A methionine on one of the target's strands lies amid the site, which also takes in neighbouring helices and a proline-rich loop. The target is a bacterial metallopeptidase family protein, or one domain of it, and the binder is an antibody Fv.

Target: MVKSRAKENGMPTRLRLNAAEFDGVVAQAIERLPEEIRGYLDNMMIAVRNRPSRSMLREVGLNKGDTLLGLFQGVPLVHRSVTAPPLYPDTIYLFQEPLEEVCNTIEELEEQIEITLVHEVAHFVGMTEERLTELGYG

Starting binder: VH: EVQLVESGGGVVQPGRSLRLSCAASEFNFSTYFMHWVRQAPGKGLEWVALISKNGKVKYYADSVKGRFTISRDNSKNTLYLQMNSLRAEDTAVYYCARFGLISSGGSGSGMVWGQGTTVTVSS VL: EIVMTQSPAFMSATPGDKVNISCKASQDIDDFLNWYQQKPGEAAIFIIQEDGKAGPGISPRFSGSGYGTDFTLTINNIESEDAAYYFCLQLFMYPWTFGGGTKVEIK

Folding the sequences together gives this model.
């Protein structure tokens, strides 16, 4: 069995990062976020998975052949209840393999992660499309 | 390389208090959720608490809820655990742990641990 | 609280063996389960991803399987450096809970 380095050489053209490299790109993408958006992430967990699970795809109404770049798991702020506290920290999942598949360079990956994070935060806070456009993500 | 160095452990009597510290270096401390995990002598690991990046969200294991307080000072790159009303069953090695951008280790960024500090609660 | 029951607590293996370690959750946790390895005097390290693959830097001899309540860590072609204490951890809901651990010794 050939190790991951040999597999990378045998499958040219696809962006592939190890865990530390991917985390570094995520950190850079977070630093590029508008301060308002970045502020919401202070109390959210950001988790990386290789691909969405089957139940994650079903939860958002997608099939096995579909994929996701990111997913917010939690209760949006506008629906939050003080009498029904969450069972876990609000979490944004980033899906590394789907993200790498749509990008050719580290720069593209950083930008795509930035866009993904903004849209997942927008879902969390119930942000309007108008507000997203004002922030440059419309 | 990431470093987490716990301190403040010691021998204390039941009912007393102790404050643990964890000095973090070689990474951007303020961008990660931080955790405490403990291991009693001859026992398995137990997750104790977590704190969000800005410290506003905190979660605790039932065994310590109401007695322990997790906190952080991002300007000093330091994580704390205030342990009040200590009991014999709190005797353990306490580990500071980093989760943050990746809490479940999908691409290999799993939990990073310190070397631990020992707390012994006995009369 | 979700109880994680891990078995066996101890096993002895011969180099080249295939070893299985079981974790059973007291309720459905989807695939929210991680496996960790801890050698004496060292911090634990993450070894198995949610999709059951060995993590980066981890030998592909390690794999995980399971969904829902029954999970298995498999070590193929076990080697002497695999002697360690192995834990599962559920991340489905708080409090996060560990299995009791399995000490693996190599003969």
């Amino acid at each position: 069995m050939v190790k991951s380095r040999a597999k990378e050489n045998g499958m040219p053209t696809r962006l592939r990062l190890n865990a530390a490299e991917f985390d570094g790109v995520v950190a850079q993408a977070i630093e590029r976020l508008p301060e308002e958006i970045r502020g919401y992430l202070d109390n959210m967990m950001i988790a990386v998975r290789n691909r969405p699970s089957r139940s994650m795809l079903r939860e958002v109404g997608l099939n096995k052949g579909d994929t996701l770049l990111g997913l917010f798991q939690g209760v949006p702020l506008v629906h939050r209840s003080v009498t029904a506290p969450p069972l876990y920290p609000d979490t944004i999942y980033l899906f590394q393999e789907p993200l790498e598949e749509v990008c050719n360079t580290i720069e593209e990956l950083e930008e795509q992660i930035e866009i993904t994070l903004v849209h997942e935060v927008a879902h969390f806070v119930g942000m309007t499309e108008e507000r997203l456009t004002e922030l440059g993500y419309g | 390389e990431v470093q987490l160095v716990e301190s403040g452990g010691g021998v204390v009597q039941p009912g007393r208090s102790l404050r643990l510290s964890c000095a973090a270096s070689e990474f951007n401390f303020s961008t990660y959720f931080m955790h405490w995990v403990r291991q009693a002598p001859g026992k398995g690991l137990e997750w104790v608490a977590l704190i969000s990046k800005n410290g506003k969200v905190k979660y605790y294991a039932d065994s310590v809820k109401g007695r322990f307080t997790i906190s952080r000072d991002n300007s000093k790159n330091t994580l704390y655990l205030q342990m009040n009303s200590l009991r014999a069953e709190d005797t353990a090695v306490y580990y500071c742990a980093r989760f943050g951008l990746i809490s479940s280790g999908g691409s290999g960024s799993g939990m990073v641990w310190g070397q631990g500090t020992t707390v012994t609660v006995s009369s | 609280e979700i109880v994680m029951t891990q078995s066996p607590a101890f096993m002895s293996a011969t180099p080249g063996d295939k070893v299985n370690i079981s974790c059973k959750a007291s309720q459905d946790i989807d695939d929210f389960l991680n496996w960790y390895q801890q050698k004496p005097g060292e911090a634990a390290i993450f070894i198995i991803q949610e999709d059951g693959k060995a993590g980066p830097g981890i030998s592909p001899r390690f794999s995980g399987s399971g969904y829902g309540t029954d999970f298995t860590l498999t070590i193929n072609n076990i080697e002497s450096e695999d002697a360690a204490y192995y834990f599962c951890l559920q991340l489905f809901m708080y409090p996060w809970t560990f299995g009791g651990g399995t000490k693996v010794e190599i003969k």

All structures and outcomes here are computed, with nothing measured in a laboratory. Numbering runs sequentially along each chain. Binder residues carry VH or VL, and all others are the target's.

In the starting model, VH Phe33 and VL Trp96 rest against that methionine, Met45. CDR-H2 meets Asp42 and Asn43, CDR-H3 reaches Asp23 and Val26, and CDR-L3 lies along Leu87 to Pro89. Each design is compared with the parent sequence, the best so far.

## A serine in CDR-H3

What does VH p.Gly108Ser do? It leaves the prediction about level. The glycine has no steady contact and the serine only grazes Ala19, apparently too little to matter. The parent sequence stays.

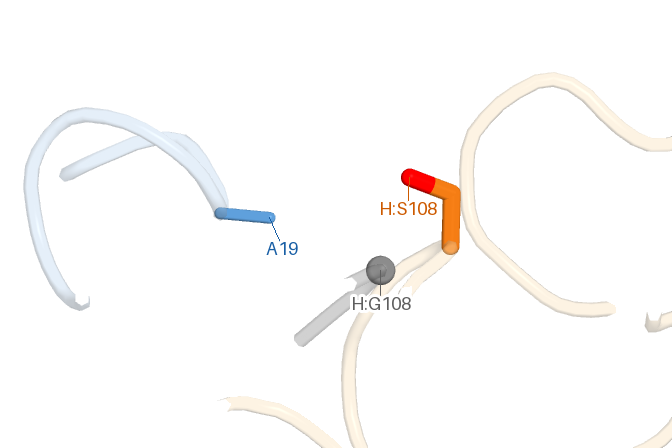
VH p.Gly108Ser is shown near Ala19, with the old side chain gray, the new one orange and target residues blue. Dashes in these pictures mark polar contacts in a single prediction; the text goes by what most predictions agree on, which may be fewer bonds.

## Three loops at once

How does VH p.Tyr59Val + VL p.Asp30Gln + VL p.Trp96Arg fare? It ranks lower and is dropped. In the parent sequence, these positions pack against Tyr88 and Pro89, hydrogen-bond to Ser55 and cover Met45, respectively. The new complex cannot be modelled reliably, so what replaces those contacts is unknown.

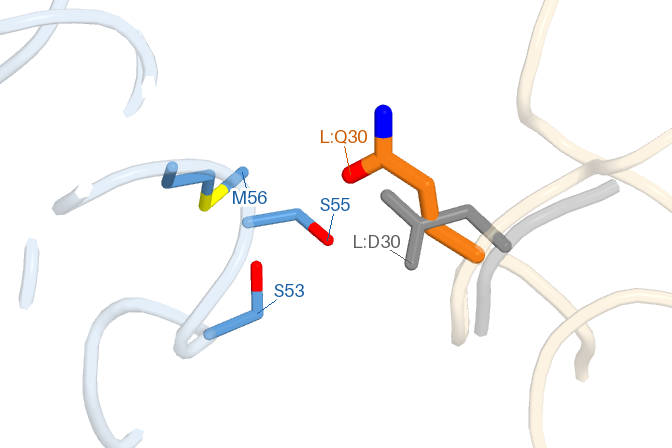
VL p.Asp30Gln is shown with Ser53, Ser55 and Met56.

## Two bases and a tyrosine

And VH p.Val57Lys + VH p.Ile102Arg + VL p.Trp96Tyr? This design comes out ahead in the prediction and becomes the parent sequence. Where isoleucine simply leaned on Asp23, VH Arg102 forms a salt bridge with it, hydrogen-bonds to Asn50 and Gln96, and packs against Ala19 and Val48. Its neighbour VH Leu101 gains a backbone hydrogen bond with Val48. VH Lys57 keeps the valine's contact with Asn43, while VL Tyr96 lets go of Met45. The arginine is the likeliest contributor, though this design cannot isolate it.

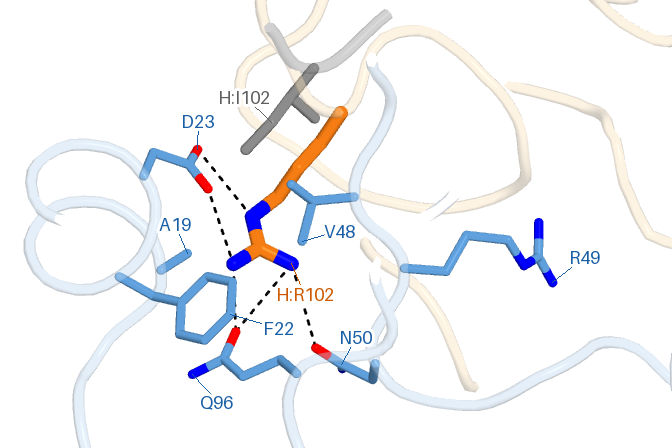
VH p.Ile102Arg is shown among Ala19, Asp23, Val48, Asn50 and Gln96.

## Two asparagines and an arginine

What follows from VH p.Ser103Asn + VL p.Asp51Asn + VL p.Tyr94Arg? Binding is predicted to weaken, and the mutations are discarded. VL Arg94, in CDR-L3, keeps the tyrosine's packing on Tyr88 and Pro89 and adds hydrogen bonds to Thr91 and the Pro89 backbone. VH Asn103 just brushes Val48, and VL position 51 loses a faint touch on Asn50. These contacts do not explain the decline.

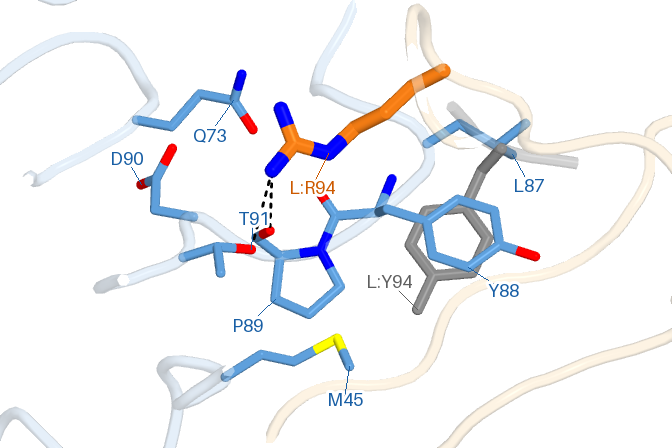
VL p.Tyr94Arg is shown with Tyr88, Pro89 and Thr91.

## A leucine isomer

Does VH p.Leu101Ile make a difference? It ranks about the same, so leucine stays. Isoleucine loses Ile46 but keeps Asp23, Val26 and Val48, including the backbone bond. This largely hydrophobic patch between helix and strand seems to accept either shape.

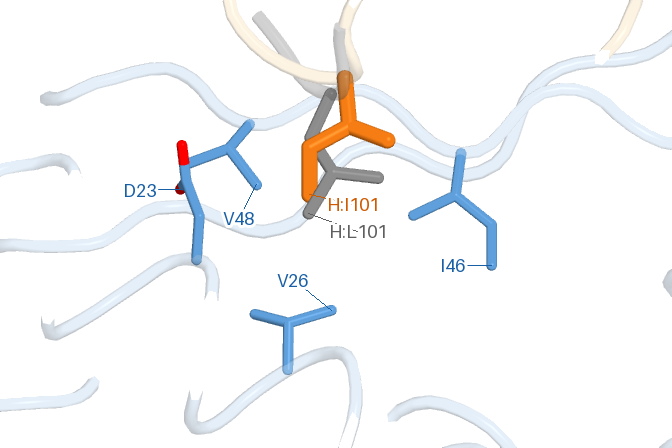
VH p.Leu101Ile is shown with Asp23, Val26, Ile46 and Val48.

## Larger side chains in VH

How about VH p.Asn54His + VH p.Leu101Tyr + VH p.Ser104Asn? The design falls behind in the prediction and is set aside. VH His54 adds a hydrogen bond to Asp42, VH Tyr101 keeps the leucine's contacts, and VH Asn104 skims Arg49. Farther off, VL Asp30 loses its bond to Ser53. No clear cause emerges.

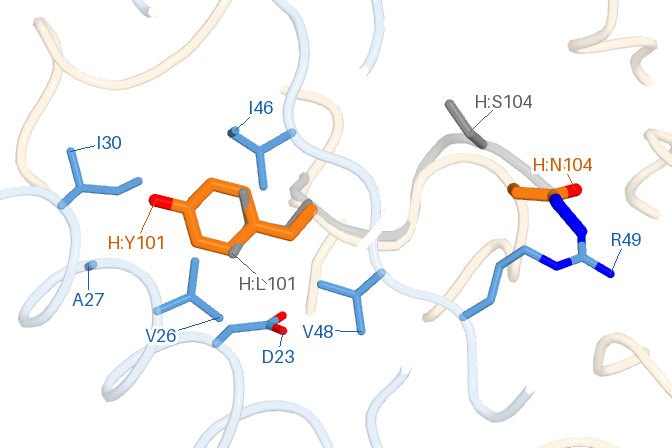
VH p.Leu101Tyr + VH p.Ser104Asn are shown with Asp23, Val26, Ile46, Val48 and Arg49.

## A hydroxyl in CDR-L1

What comes of VL p.Phe32Tyr? Predicted binding is essentially unchanged, and phenylalanine remains. Both rings pack against Met56 and Tyr93, suggesting that the ring does the work. Tyrosine also reaches Arg49, while VH Tyr59 slips off Tyr88.

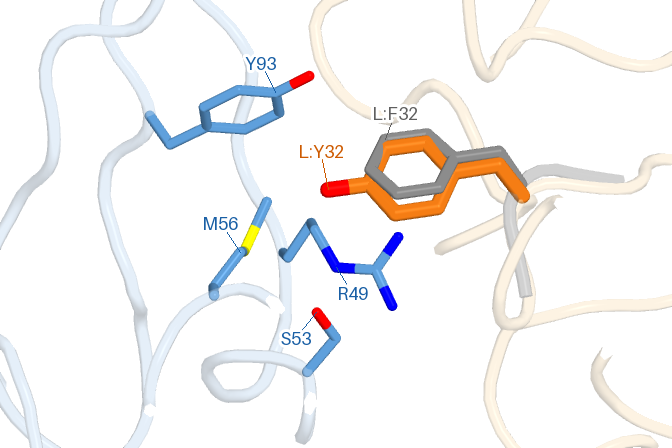
VL p.Phe32Tyr is shown with Arg49, Met56 and Tyr93.

## Histidine, glycine and glutamine

Where does VH p.Tyr59His + VH p.Arg102Gly + VH p.Ser104Gln land? It ranks far lower and is not kept. Glycine has no side chain to replace the arginine's salt bridge and hydrogen bonds, and histidine gives up the tyrosine's hold on Leu87 to Pro89. The binder shifts, and VH Leu101 loses its backbone bond. A new hydrogen bond from VH Gln104 to Asn50 evidently cannot compensate.

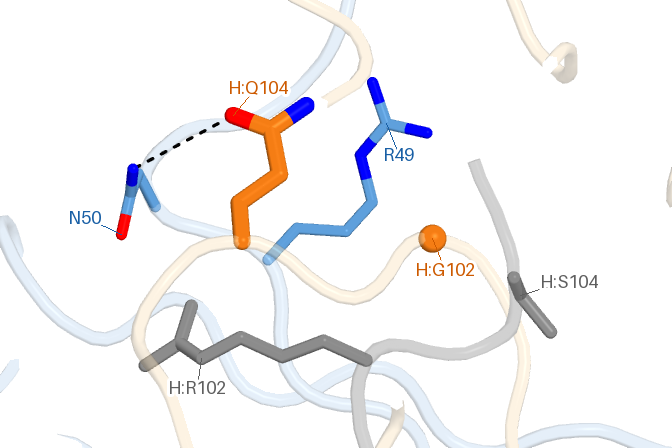
VH p.Arg102Gly + VH p.Ser104Gln are shown near Arg49 and Asn50, with the old binder laid onto the new pose.

## Shorter side chains in VH

What happens with VH p.Lys56Ala + VH p.Tyr59Ala + VH p.Arg102Asn? Binding is predicted to weaken sharply, so the parent sequence stands. VH position 56 scarcely touches Asn43 either way, but VH Ala59 and VH Asn102 retain only glancing contacts, with Tyr88 and Val48 respectively. The pose moves again, probably because these shorter residues cannot reach their former partners.

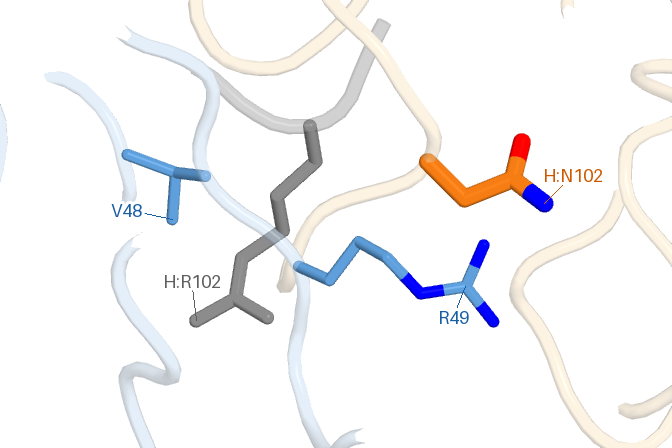
VH p.Arg102Asn is shown near Val48 and Arg49, with the old binder laid onto the new pose.

## Leucine at VH 102

What does VH p.Arg102Leu do alone? It ranks lower, and arginine stays. Leucine packs against Ala19 and Asp23 but can form neither the salt bridge nor the hydrogen bonds to Asn50 and Gln96. This single mutation suggests that the spot rewards a long, charged hydrogen-bond donor over bulk alone.

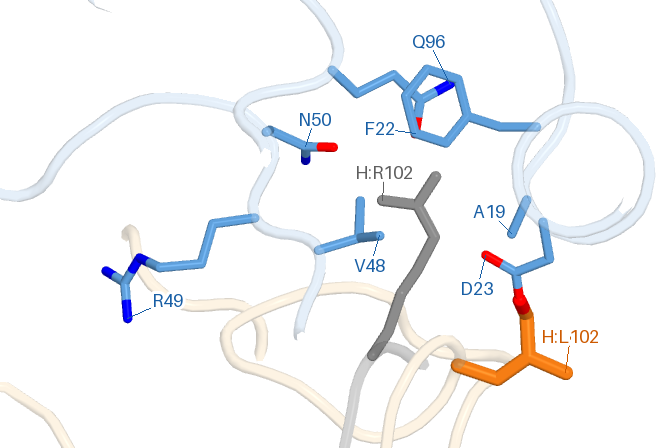
VH p.Arg102Leu is shown among Ala19, Asp23, Asn50 and Gln96.

## Leucine at VL 94

And VL p.Tyr94Leu? It is predicted to strengthen binding and joins the parent sequence. Leucine keeps Tyr88 and Pro89, and adds both packing and a backbone hydrogen bond with Leu87, although VH Tyr59 loses Leu87 and Tyr88. A compact hydrophobic side chain may let the two loops settle closer than tyrosine or arginine does.

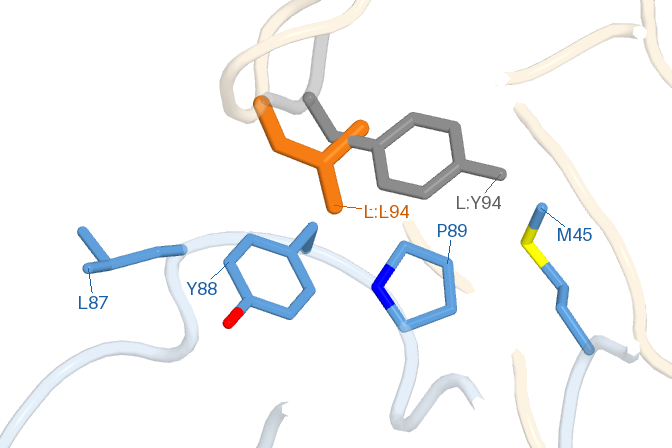
VL p.Tyr94Leu is shown with Leu87, Tyr88 and Pro89.

## Neighbours in CDR-H3

How does VH p.Ser52Thr + VH p.Leu101Asn + VH p.Arg102Leu compare? It comes out far behind in the prediction and is dropped. Threonine preserves the serine's hydrogen bond to Asn43. VH Asn101, however, loses all the leucine's steady contacts, and the Asp23 salt bridge disappears with the arginine. A small polar amide probably suits Val26, Ile46 and Val48 poorly.

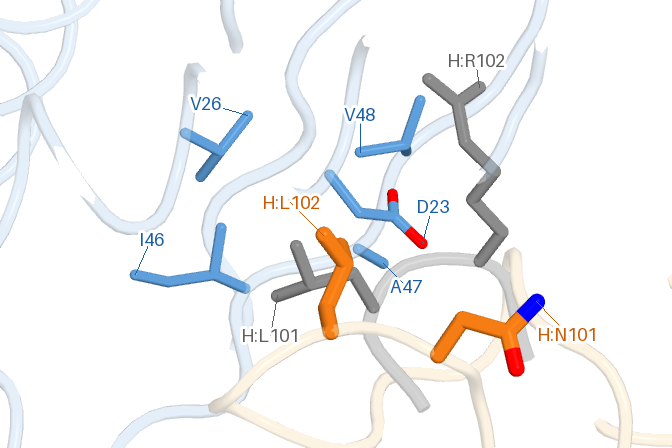
VH p.Leu101Asn + VH p.Arg102Leu are shown with Asp23, Val26, Ile46 and Val48, with the old binder laid onto the new pose.

## Glutamine, threonine and histidine

What about VH p.Leu101Gln + VH p.Ser107Thr + VL p.Asp30His? This design ranks much lower, leaving the parent sequence in place. VH Gln101 keeps the backbone bond to Val48 but none of the leucine's packing. VL His30 loses the aspartate's hydrogen bonds to Ser53 and Ser55, and VH Thr107 gives up a slight touch on Arg49. Losses on both chains plausibly add up.

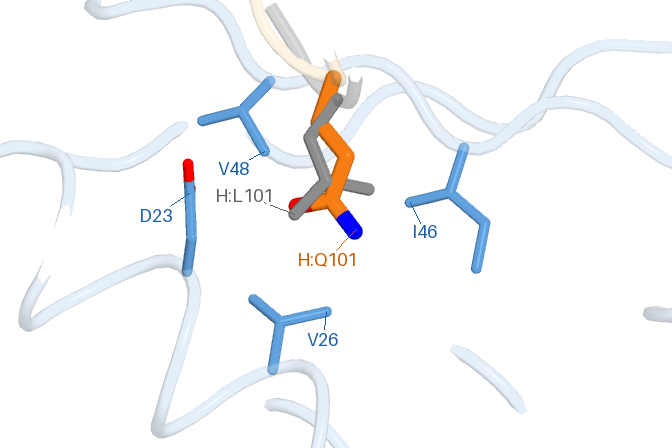
VH p.Leu101Gln is shown with Asp23, Val26, Ile46 and Val48.

## Three glutamines

What is the effect of VH p.Phe99Gln + VH p.Ser107Gln + VL p.Leu91Gln? It ranks higher, and all three mutations carry forward. VH Gln99 packs against Met45, where phenylalanine had no steady contact, while the other glutamines hold nothing on the target. VH Leu50 now meets Met45 too, and VL Asp51 gains a hydrogen bond to Asn50 and a salt bridge with Arg51. The benefit may be partly indirect, and no single mutation can be credited.

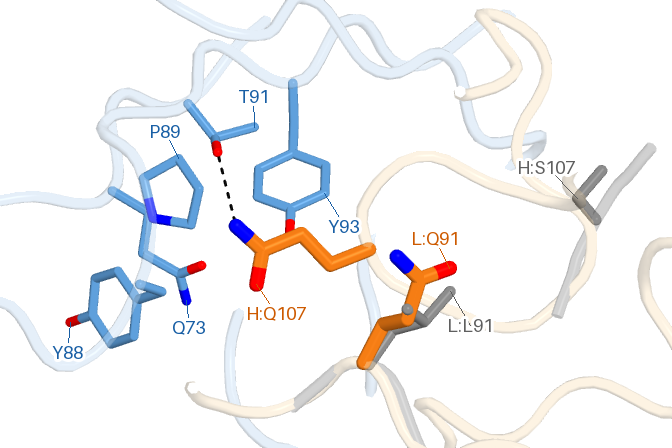
VH p.Ser107Gln + VL p.Leu91Gln are shown with Gln73, Tyr88, Pro89, Thr91 and Tyr93, with the old binder laid onto the new pose.

## A valine in CDR-H3

What does VH p.Gly106Val bring? Binding is predicted to weaken, so glycine stays. Valine adds packing on Ala19, and VH Asn54 gains a hydrogen bond to Asn43, so the contacts do not account for the result. The loop may need glycine's flexibility.

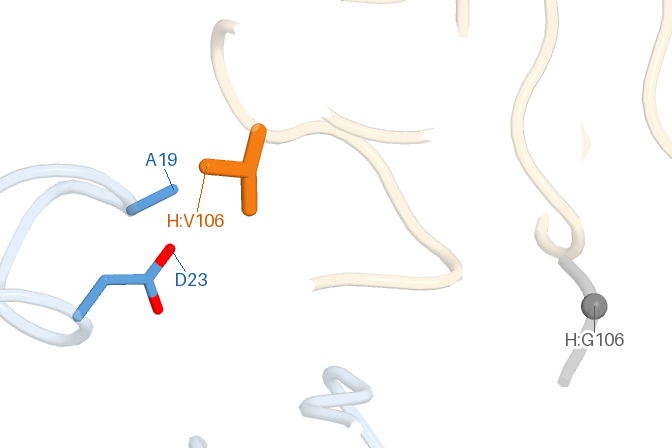
VH p.Gly106Val is shown near Ala19 and Asp23, with the old binder laid onto the new pose.

## What this target wants

The best design ranks far higher than the start and has a confidently modelled interface. It carries VH p.Val57Lys + VH p.Phe99Gln + VH p.Ile102Arg + VH p.Ser107Gln + VL p.Leu91Gln + VL p.Tyr94Leu + VL p.Trp96Tyr.

Final binder: VH: EVQLVESGGGVVQPGRSLRLSCAASEFNFSTYFMHWVRQAPGKGLEWVALISKNGKKKYYADSVKGRFTISRDNSKNTLYLQMNSLRAEDTAVYYCARQGLRSSGGQGSGMVWGQGTTVTVSS VL: EIVMTQSPAFMSATPGDKVNISCKASQDIDDFLNWYQQKPGEAAIFIIQEDGKAGPGISPRFSGSGYGTDFTLTINNIESEDAAYYFCLQQFMLPYTFGGGTKVEIK

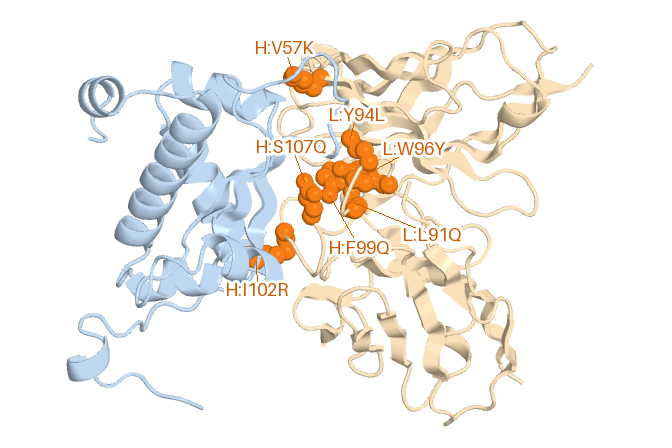
The final complex shows the target in pale blue and the binder in pale orange, with side chains that differ from the start as orange spheres.

The predictions most clearly favor arginine at VH 102, paired with Asp23, and leucine at VL 94, against Leu87 to Pro89. They also favor leucine or isoleucine at VH 101, beside Val48, and accept either phenylalanine or tyrosine at VL 32.

Less directly tested are the packing of VH Phe33, VH Leu50 and VH Gln99 around Met45, the small hydroxyl at VH 52 for Asn43, and VH Tyr59 against Pro89. The same goes for VL Asp30, VL Asp31 and VL Asp51, which face Ser55, Arg49 and Arg51.

The predictions argue against shorter, uncharged residues at VH 102 and valine at VH 106. On evidence from combined mutations only, they also discourage amides at VH 101 and replacing VH Tyr59 or VL Asp30.